The target is fructose-bisphosphate aldolase from Thermoprotei, an enzyme that reversibly splits a six-carbon sugar phosphate into two three-carbon ones. The site spans proline-rich loops, the helices beside them and a recess lined by strand residues. The starting binder has 63 residues and three helices. All structures and changes in binding described here come from computation, and none from measurement.

Target sequence: MPGNPRGRLGMNRNLFSYHLILVLVSGKLVRFYRIFRRDDKRTVIVALDHGRRHGPIPGIEDFCGVVSRLVDTGIDALMMTPAMIERVVEVAAGRVSMIARIDGTGTVKGPDETDDRLISSVKRAVRVGADAVSLMIYVGCPREAENLEKLARVVEEAEEYGIPVLAEVLPRPPHLPDAYSSETVAYASRIAVELGADIVKTYFTGEGFEKVVKSVPAPIVVLGGPKKPSGLDALHEAFEAIRRGAAGVAYGRNVFQHKRPELMARALVYVVHQALEPREALERAASEC

Starting binder: SYFDMLLEQARQYYKKQREYFKKYRKKYAEEAKGMNSEVFLEFLKDDDDDDDDEDAVRDMIYS

Each mutant is compared with the reference, the best design up to that point. Replacements are always in the binder.

## Mutant 1

L6E/A10V/R18K/Y24R ranks far worse than the starting design. In that design, binder L6 rests on target R172 and P173, A10 grazes target Y180, and R18 and Y24 lie against target P229 and H236. The mutant has no reliable pose, so its contacts are unknown. Putting charges in place of the leucine and tyrosine plausibly spoils their packing, but the four replacements cannot be separated.

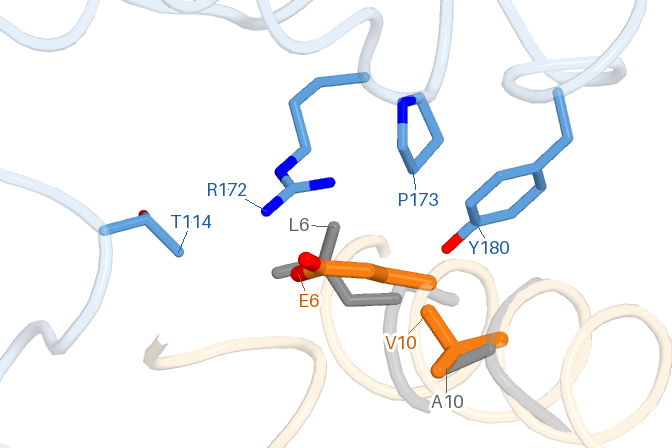
L6E and A10V laid onto the earlier pose near target R172, P173 and Y180, with old side chains gray, new ones orange and target residues blue. Only one of the repeated predictions is pictured each time, with dashes for its possible hydrogen bonds; the discussion ignores those that don't recur across predictions.

## Mutant 2

Y13Q ranks about level with the reference, which is kept. Glutamine lies against target Y180 as tyrosine does, while binder D47 loses its packing on target P229. Position 13 apparently does not need an aromatic ring to cover this tyrosine.

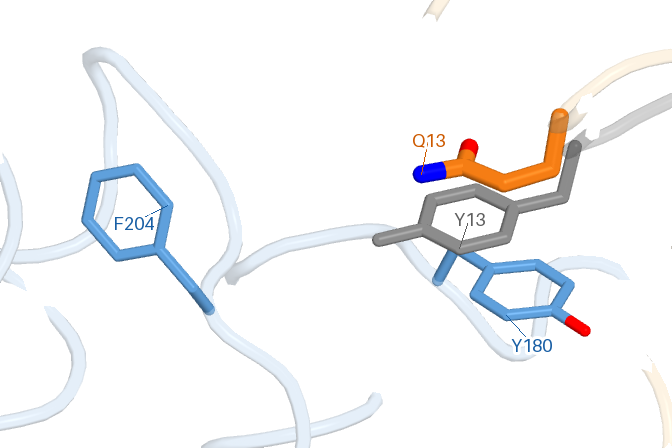
Y13Q with target Y180 and F204.

## Mutant 3

D48T leaves the ranking essentially unchanged and is not adopted. The binder's loop aspartate only brushes target P229, whereas threonine, with its methyl group, packs against it. Neighboring binder D47 gives up its own packing there, so one contact may simply substitute for another.

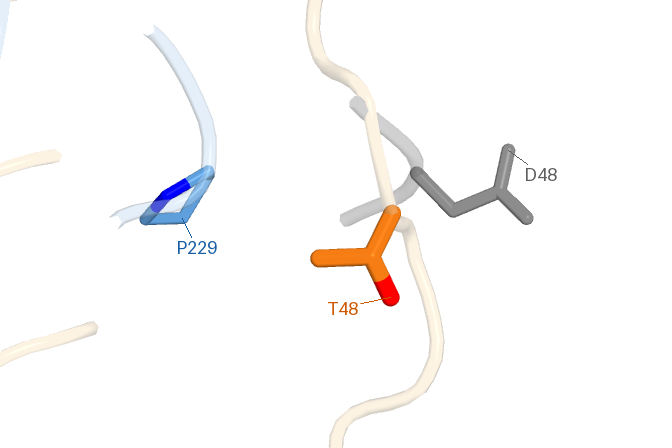
D48T with target P229.

## Mutant 4

Q9V/I61Y ranks worse. Binder Q9, in helix 1, hydrogen-bonds to the backbone of target L176 and P177. Valine keeps the packing on target P173 and P177 and reaches Y180, but its side chain cannot form those bonds. In helix 3, Y61 lacks the backbone hydrogen bond that I61 makes to target R172 and only skims target E113. Binder Y20 also leaves target H236. These losses may outweigh a new salt bridge from binder K27 to target E277.

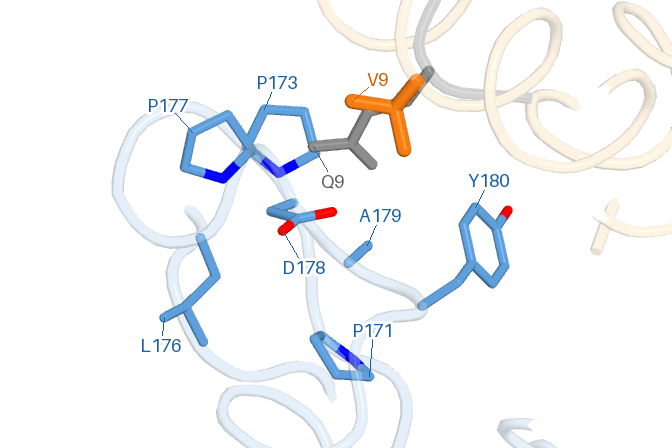
Q9V with target P173, L176, P177 and Y180.

## Mutant 5

With F40L/V57I, the ranking stays about the same, and the reference stands. Binder F40, in helix 2, touches target L232, R279 and L282, while leucine keeps L282 and picks up A286. This largely nonpolar patch seems to accept either hydrophobic side chain. Neither valine nor isoleucine at binder position 57 makes a lasting contact.

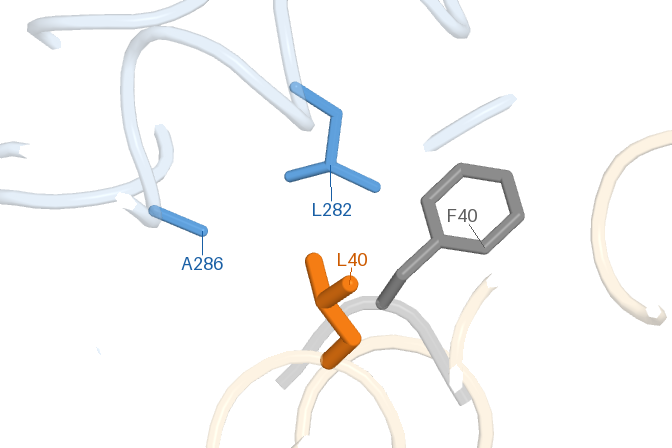
F40L, with the old binder laid onto the new pose, beside target L282 and A286.

## Mutant 6

Y62F ranks better and becomes the reference. Near the binder's C terminus, tyrosine packs on target R53, H54 and V108, and its backbone hydrogen-bonds to target R253. Phenylalanine keeps R53 but otherwise lies against target E113 and T114. Binder helix 3 gains contacts too: R58 forms a salt bridge with target E113, D59 packs on target R253, and the M60 backbone bonds to target Y203.

The only chemical change is removal of a hydroxyl. A likely explanation is that the less polar ring settles in a position that suits the whole segment.

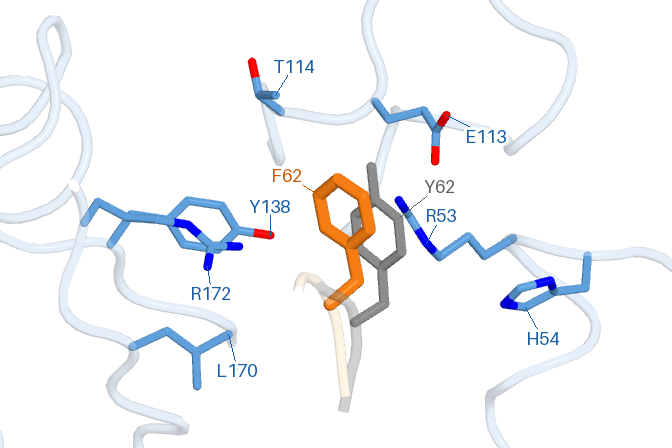
Y62F with target R53, H54, E113 and T114.

## Mutant 7

The pair M35E/D47E also ranks better and is carried forward. In the loop after helix 1, binder M35 packs on target R279. With glutamate there, the backbone hydrogen-bonds to that arginine, and adjacent binder N36 adds a hydrogen bond to it. An acidic residue may suit this positively charged neighborhood.

Binder E47 keeps the backbone bond to target P229, but in this model lacks the aspartate's packing on P229 and salt bridge to target K227. The contacts thus point toward the region of position 35, although neither replacement is tested alone.

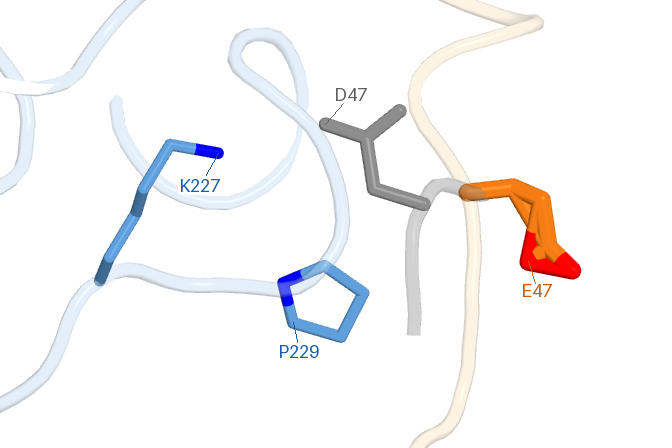
D47E with target K227 and P229.

## Mutant 8

F43L/D48L/M60F ranks far worse, and no dependable pose emerges. In the reference, binder F43 sits among target G231, L232, H258, L263, M264 and L282, a mostly hydrophobic pocket that leucine may fill poorly. Binder M60 lies on target Y180 and P226, where a rigid ring might fit less easily than flexible methionine. Binder D48 has only slight contact with target P229. Which replacement does the damage is unresolved.

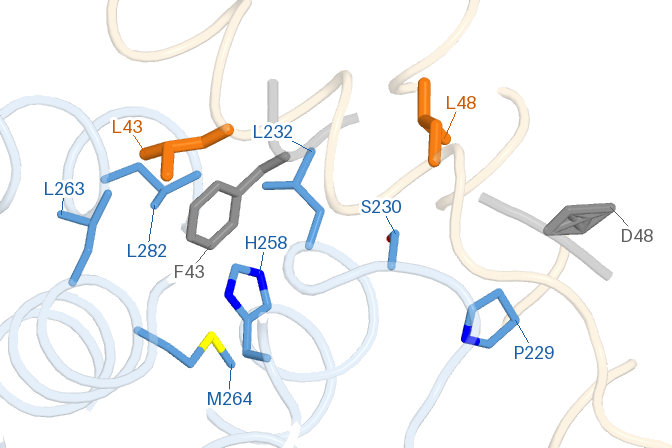
F43L and D48L laid onto the earlier pose near target P229, L232, H258, L263 and L282.

## Mutant 9

D59N makes no appreciable difference to the ranking and is not retained. Both side chains pack on target P226 and R253, and the amide trades the salt bridge to R253 for a hydrogen bond. Binder E47 meanwhile pairs with target K227. A full negative charge at position 59 appears dispensable.

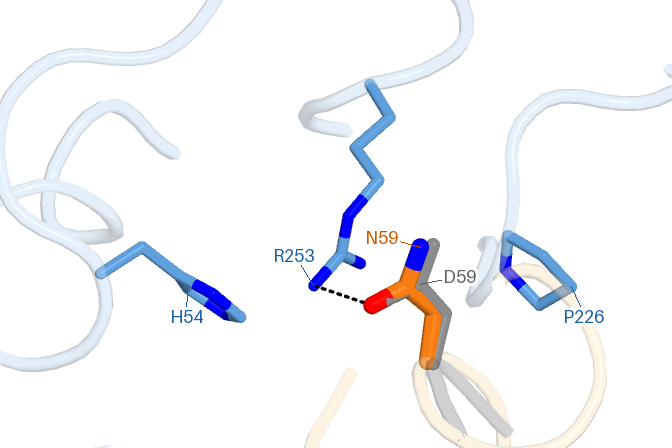
D59N with target P226 and R253.

## Mutant 10

L6I/S37F/D59A ranks worse than the reference. Binder I6 preserves the packing on target R172 and P173. A59 still touches target P226 and R253 but, unlike aspartate or asparagine, offers the arginine no polar side chain. Binder S37 lies against target E283, whereas F37 merely grazes target R279. Nearby, binder N36 loses its bond to R279 and V39 leaves target L282 and A286. Either the lost salt bridge or the disturbed start of helix 2 could account for the result.

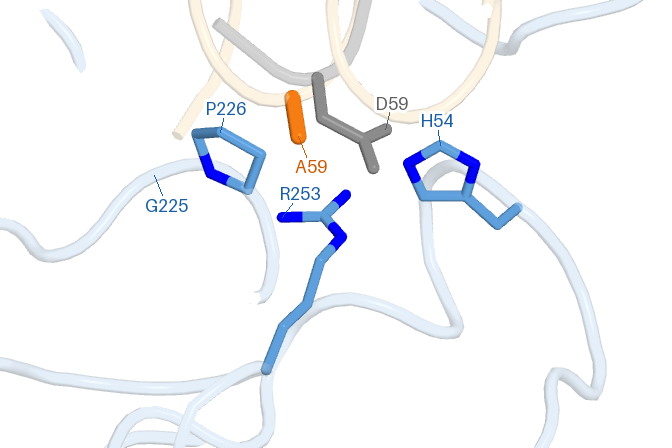
D59A with target P226 and R253.

## Mutant 11

Y13W/D46P ranks better and takes over as the reference. Binder W13 stays on target Y180 but lacks the tyrosine's hydrogen bond to the backbone of target F204. Binder P46 packs on target P229, giving up the aspartate's hydrogen bond to target H258 and salt bridge to K259. Binder F43 gains a backbone bond to target S230, and Y2 and F40 gain packing on target P174 and L282, respectively.

The lost polar contacts make the improvement hard to explain from the replaced residues alone. Proline may stiffen the loop after helix 2 in a favorable shape, though the tryptophan could also contribute.

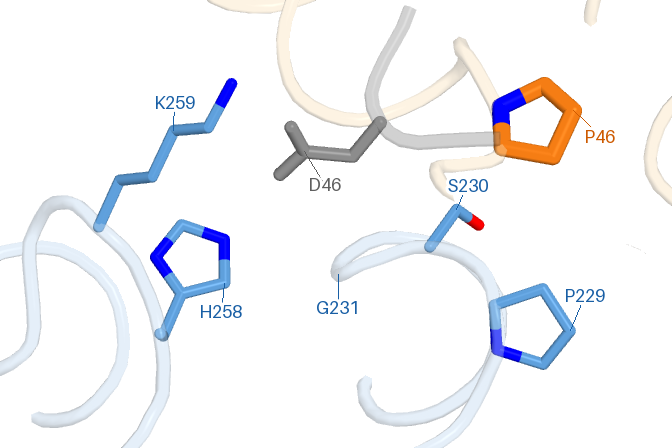
D46P with target P229, H258 and K259.

## Mutant 12

E31Y/S63Y ranks worse. The terminal binder tyrosine keeps the serine's backbone bond to target G225, packs on target H50, R53 and H54, and hydrogen-bonds to H54. At the end of helix 1, however, Y31 loses the backbone bond that E31 makes to target R279. Binder Y28 also leaves target H236, and F43 leaves target M264. The extra terminal contacts apparently fail to offset these losses, or the large ring itself displaces the binder.

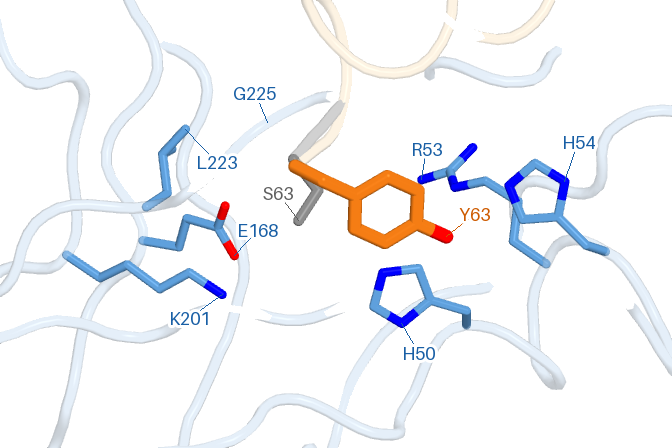
S63Y with target H50, R53, H54 and G225.

## Mutant 13

W13Q/Y24F/Y28I/F43W ranks better, and all four replacements are kept. Binder W43 occupies the pocket of target H258, L263, M264 and L282, packing on L232 where phenylalanine touches L235. Its larger ring may fill the space more completely. Binder F24 adds target L232 to its contact with H236, and Q13 stays on target Y180.

Binder I28 makes no persistent contact, so the tyrosine's packing and hydrogen bond to target H236 are evidently not essential in this combination. Elsewhere, binder S37 gains a hydrogen bond to target E283. The improvement belongs to the set as a whole.

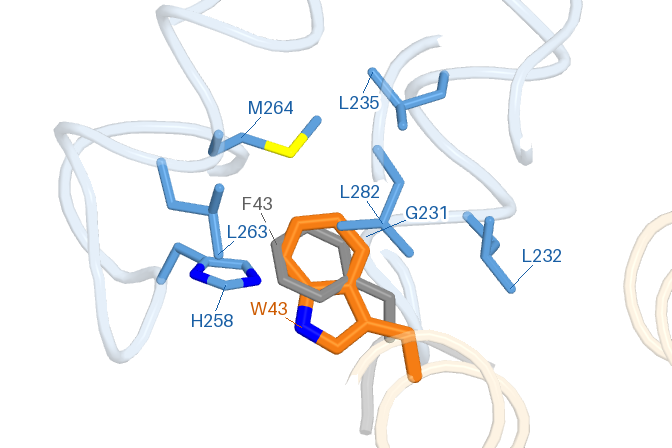
F43W with target L232, L235, H258, L263, M264 and L282.

## Mutant 14

For E47Y/I61Q, the ranking is worse. Binder Y47 spreads over target K227 through S230 and hydrogen-bonds to the G231 backbone, but forfeits the salt bridge to K227 that E47 makes in the current reference. Binder Q61 keeps the backbone bond to target R172. Farther away, binder F3 leaves target E113 and T114, and Y14 leaves target P226. Broader packing at 47 may not repay the lost charge pair, though the polar replacement at 61 could equally be responsible.

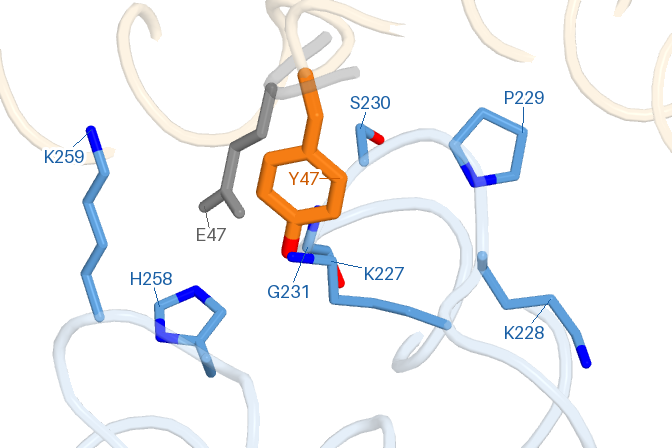
E47Y with target K227, P229, S230 and G231.

## Mutant 15

E47D/R58Y/F62L ranks far worse. Binder D47 retains both the salt bridge to target K227 and the backbone bond to P229, making it the least likely cause. Binder R58 sits near the like charge of target R53 but pairs with E113, whereas Y58 holds no steady contact. Binder L62 shifts from target R53, E113 and T114 to H54 and V108. Binder F3 also loses E113 and T114, and Y2 loses T114. The drop probably reflects this collective release of the target loop.

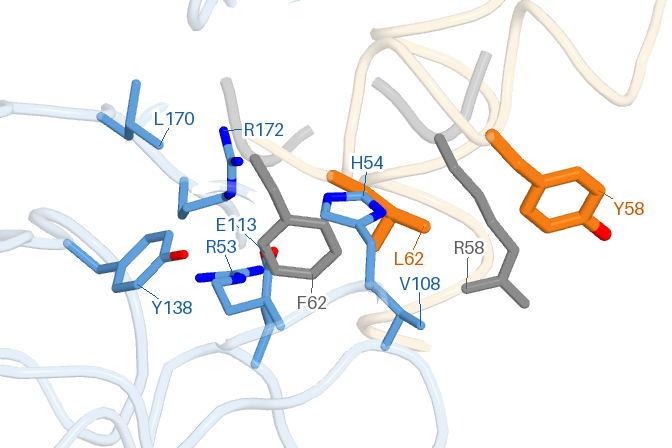
F62L and R58Y with target R53, H54, V108 and E113.

## Mutant 16

K45S/D59N/S63P ranks better and becomes the reference. Binder S63 only brushes the recess in the preceding model, while proline packs on target L170 and L223, a natural match for its small nonpolar ring. Binder N59 again hydrogen-bonds to target R253. Position 45 remains marginal with either side chain, though nearby binder W43 gains backbone bonds to target G231 and L232. Because D59N alone is neutral in an earlier background, the proline is a plausible source of the gain, but it is not isolated.

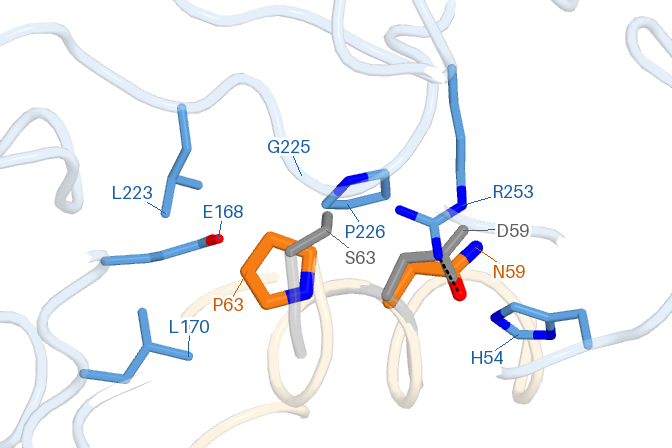
S63P and D59N with target L170, L223, P226 and R253.

## Mutant 17

A32W/W43V/F62E/P63F ranks far worse and yields no trustworthy pose. Valine at binder position 43 would leave much of the tryptophan's pocket empty. Binder E62 would put a negative charge where phenylalanine packs against target E113, and F63 may be too bulky for the proline's place on target L170 and L223. Binder A32, which scarcely touches target R279, also becomes much larger. Any of these could contribute.

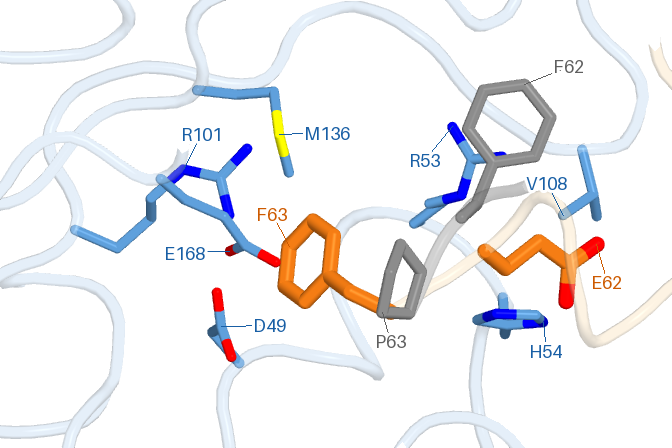
P63F and F62E with target R53, H54, V108 and E168.

## What the predictions favor

The best design is mutant 16, which ranks far better than the start and has a confidently predicted interface. It carries Y13Q/Y24F/Y28I/M35E/F43W/K45S/D46P/D47E/D59N/Y62F/S63P.

Final binder: SYFDMLLEQARQQYKKQREYFKKFRKKIAEEAKGENSEVFLEWLSPEDDDDDDEDAVRNMIFP

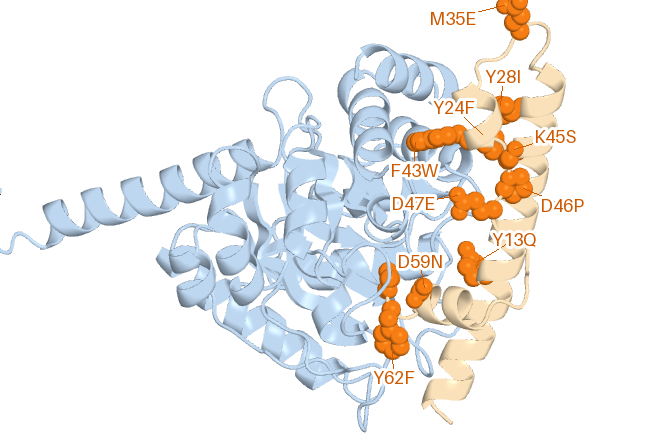
The whole final complex, with the target pale blue, the binder pale orange and side chains that differ from the start as orange spheres.

The predictions favor a large aromatic residue at binder position 43, in the pocket of target H258, L263, M264 and L282, supported by hydrophobic residues at 24, 39, 40 and 44. Along helix 1, binder Y2, F3, M5 and L6 cover the target surface from E113 and T114 to P173 and P174, and Q9 bonds to the backbone of target P177. Binder Y20 and F21 lie on the target helix bearing D233 and H236, with R25 pairing with D233. Position 13 accepts a ring or an amide.

In the binder's loops, the favored designs have polar residues at 35 to 37 near target R279 and E283, proline at 46 against target P229, and an acid at 47 facing target K227. Toward the C terminus, they have arginine at 58 for target E113, aspartate or asparagine at 59 for target R253, phenylalanine at 62, and a compact proline at 63 on target L170 and L223.

The changes to avoid, all seen only in combination with others, are smaller side chains at 43, loss of the ring at 62, bulky rings at 63, replacement of I61, charges at 6 and 24, and removal of the polar groups at 9, 58 or 59. Extra contacts at one position are not enough for better predicted binding when other parts of the binder lose their hold.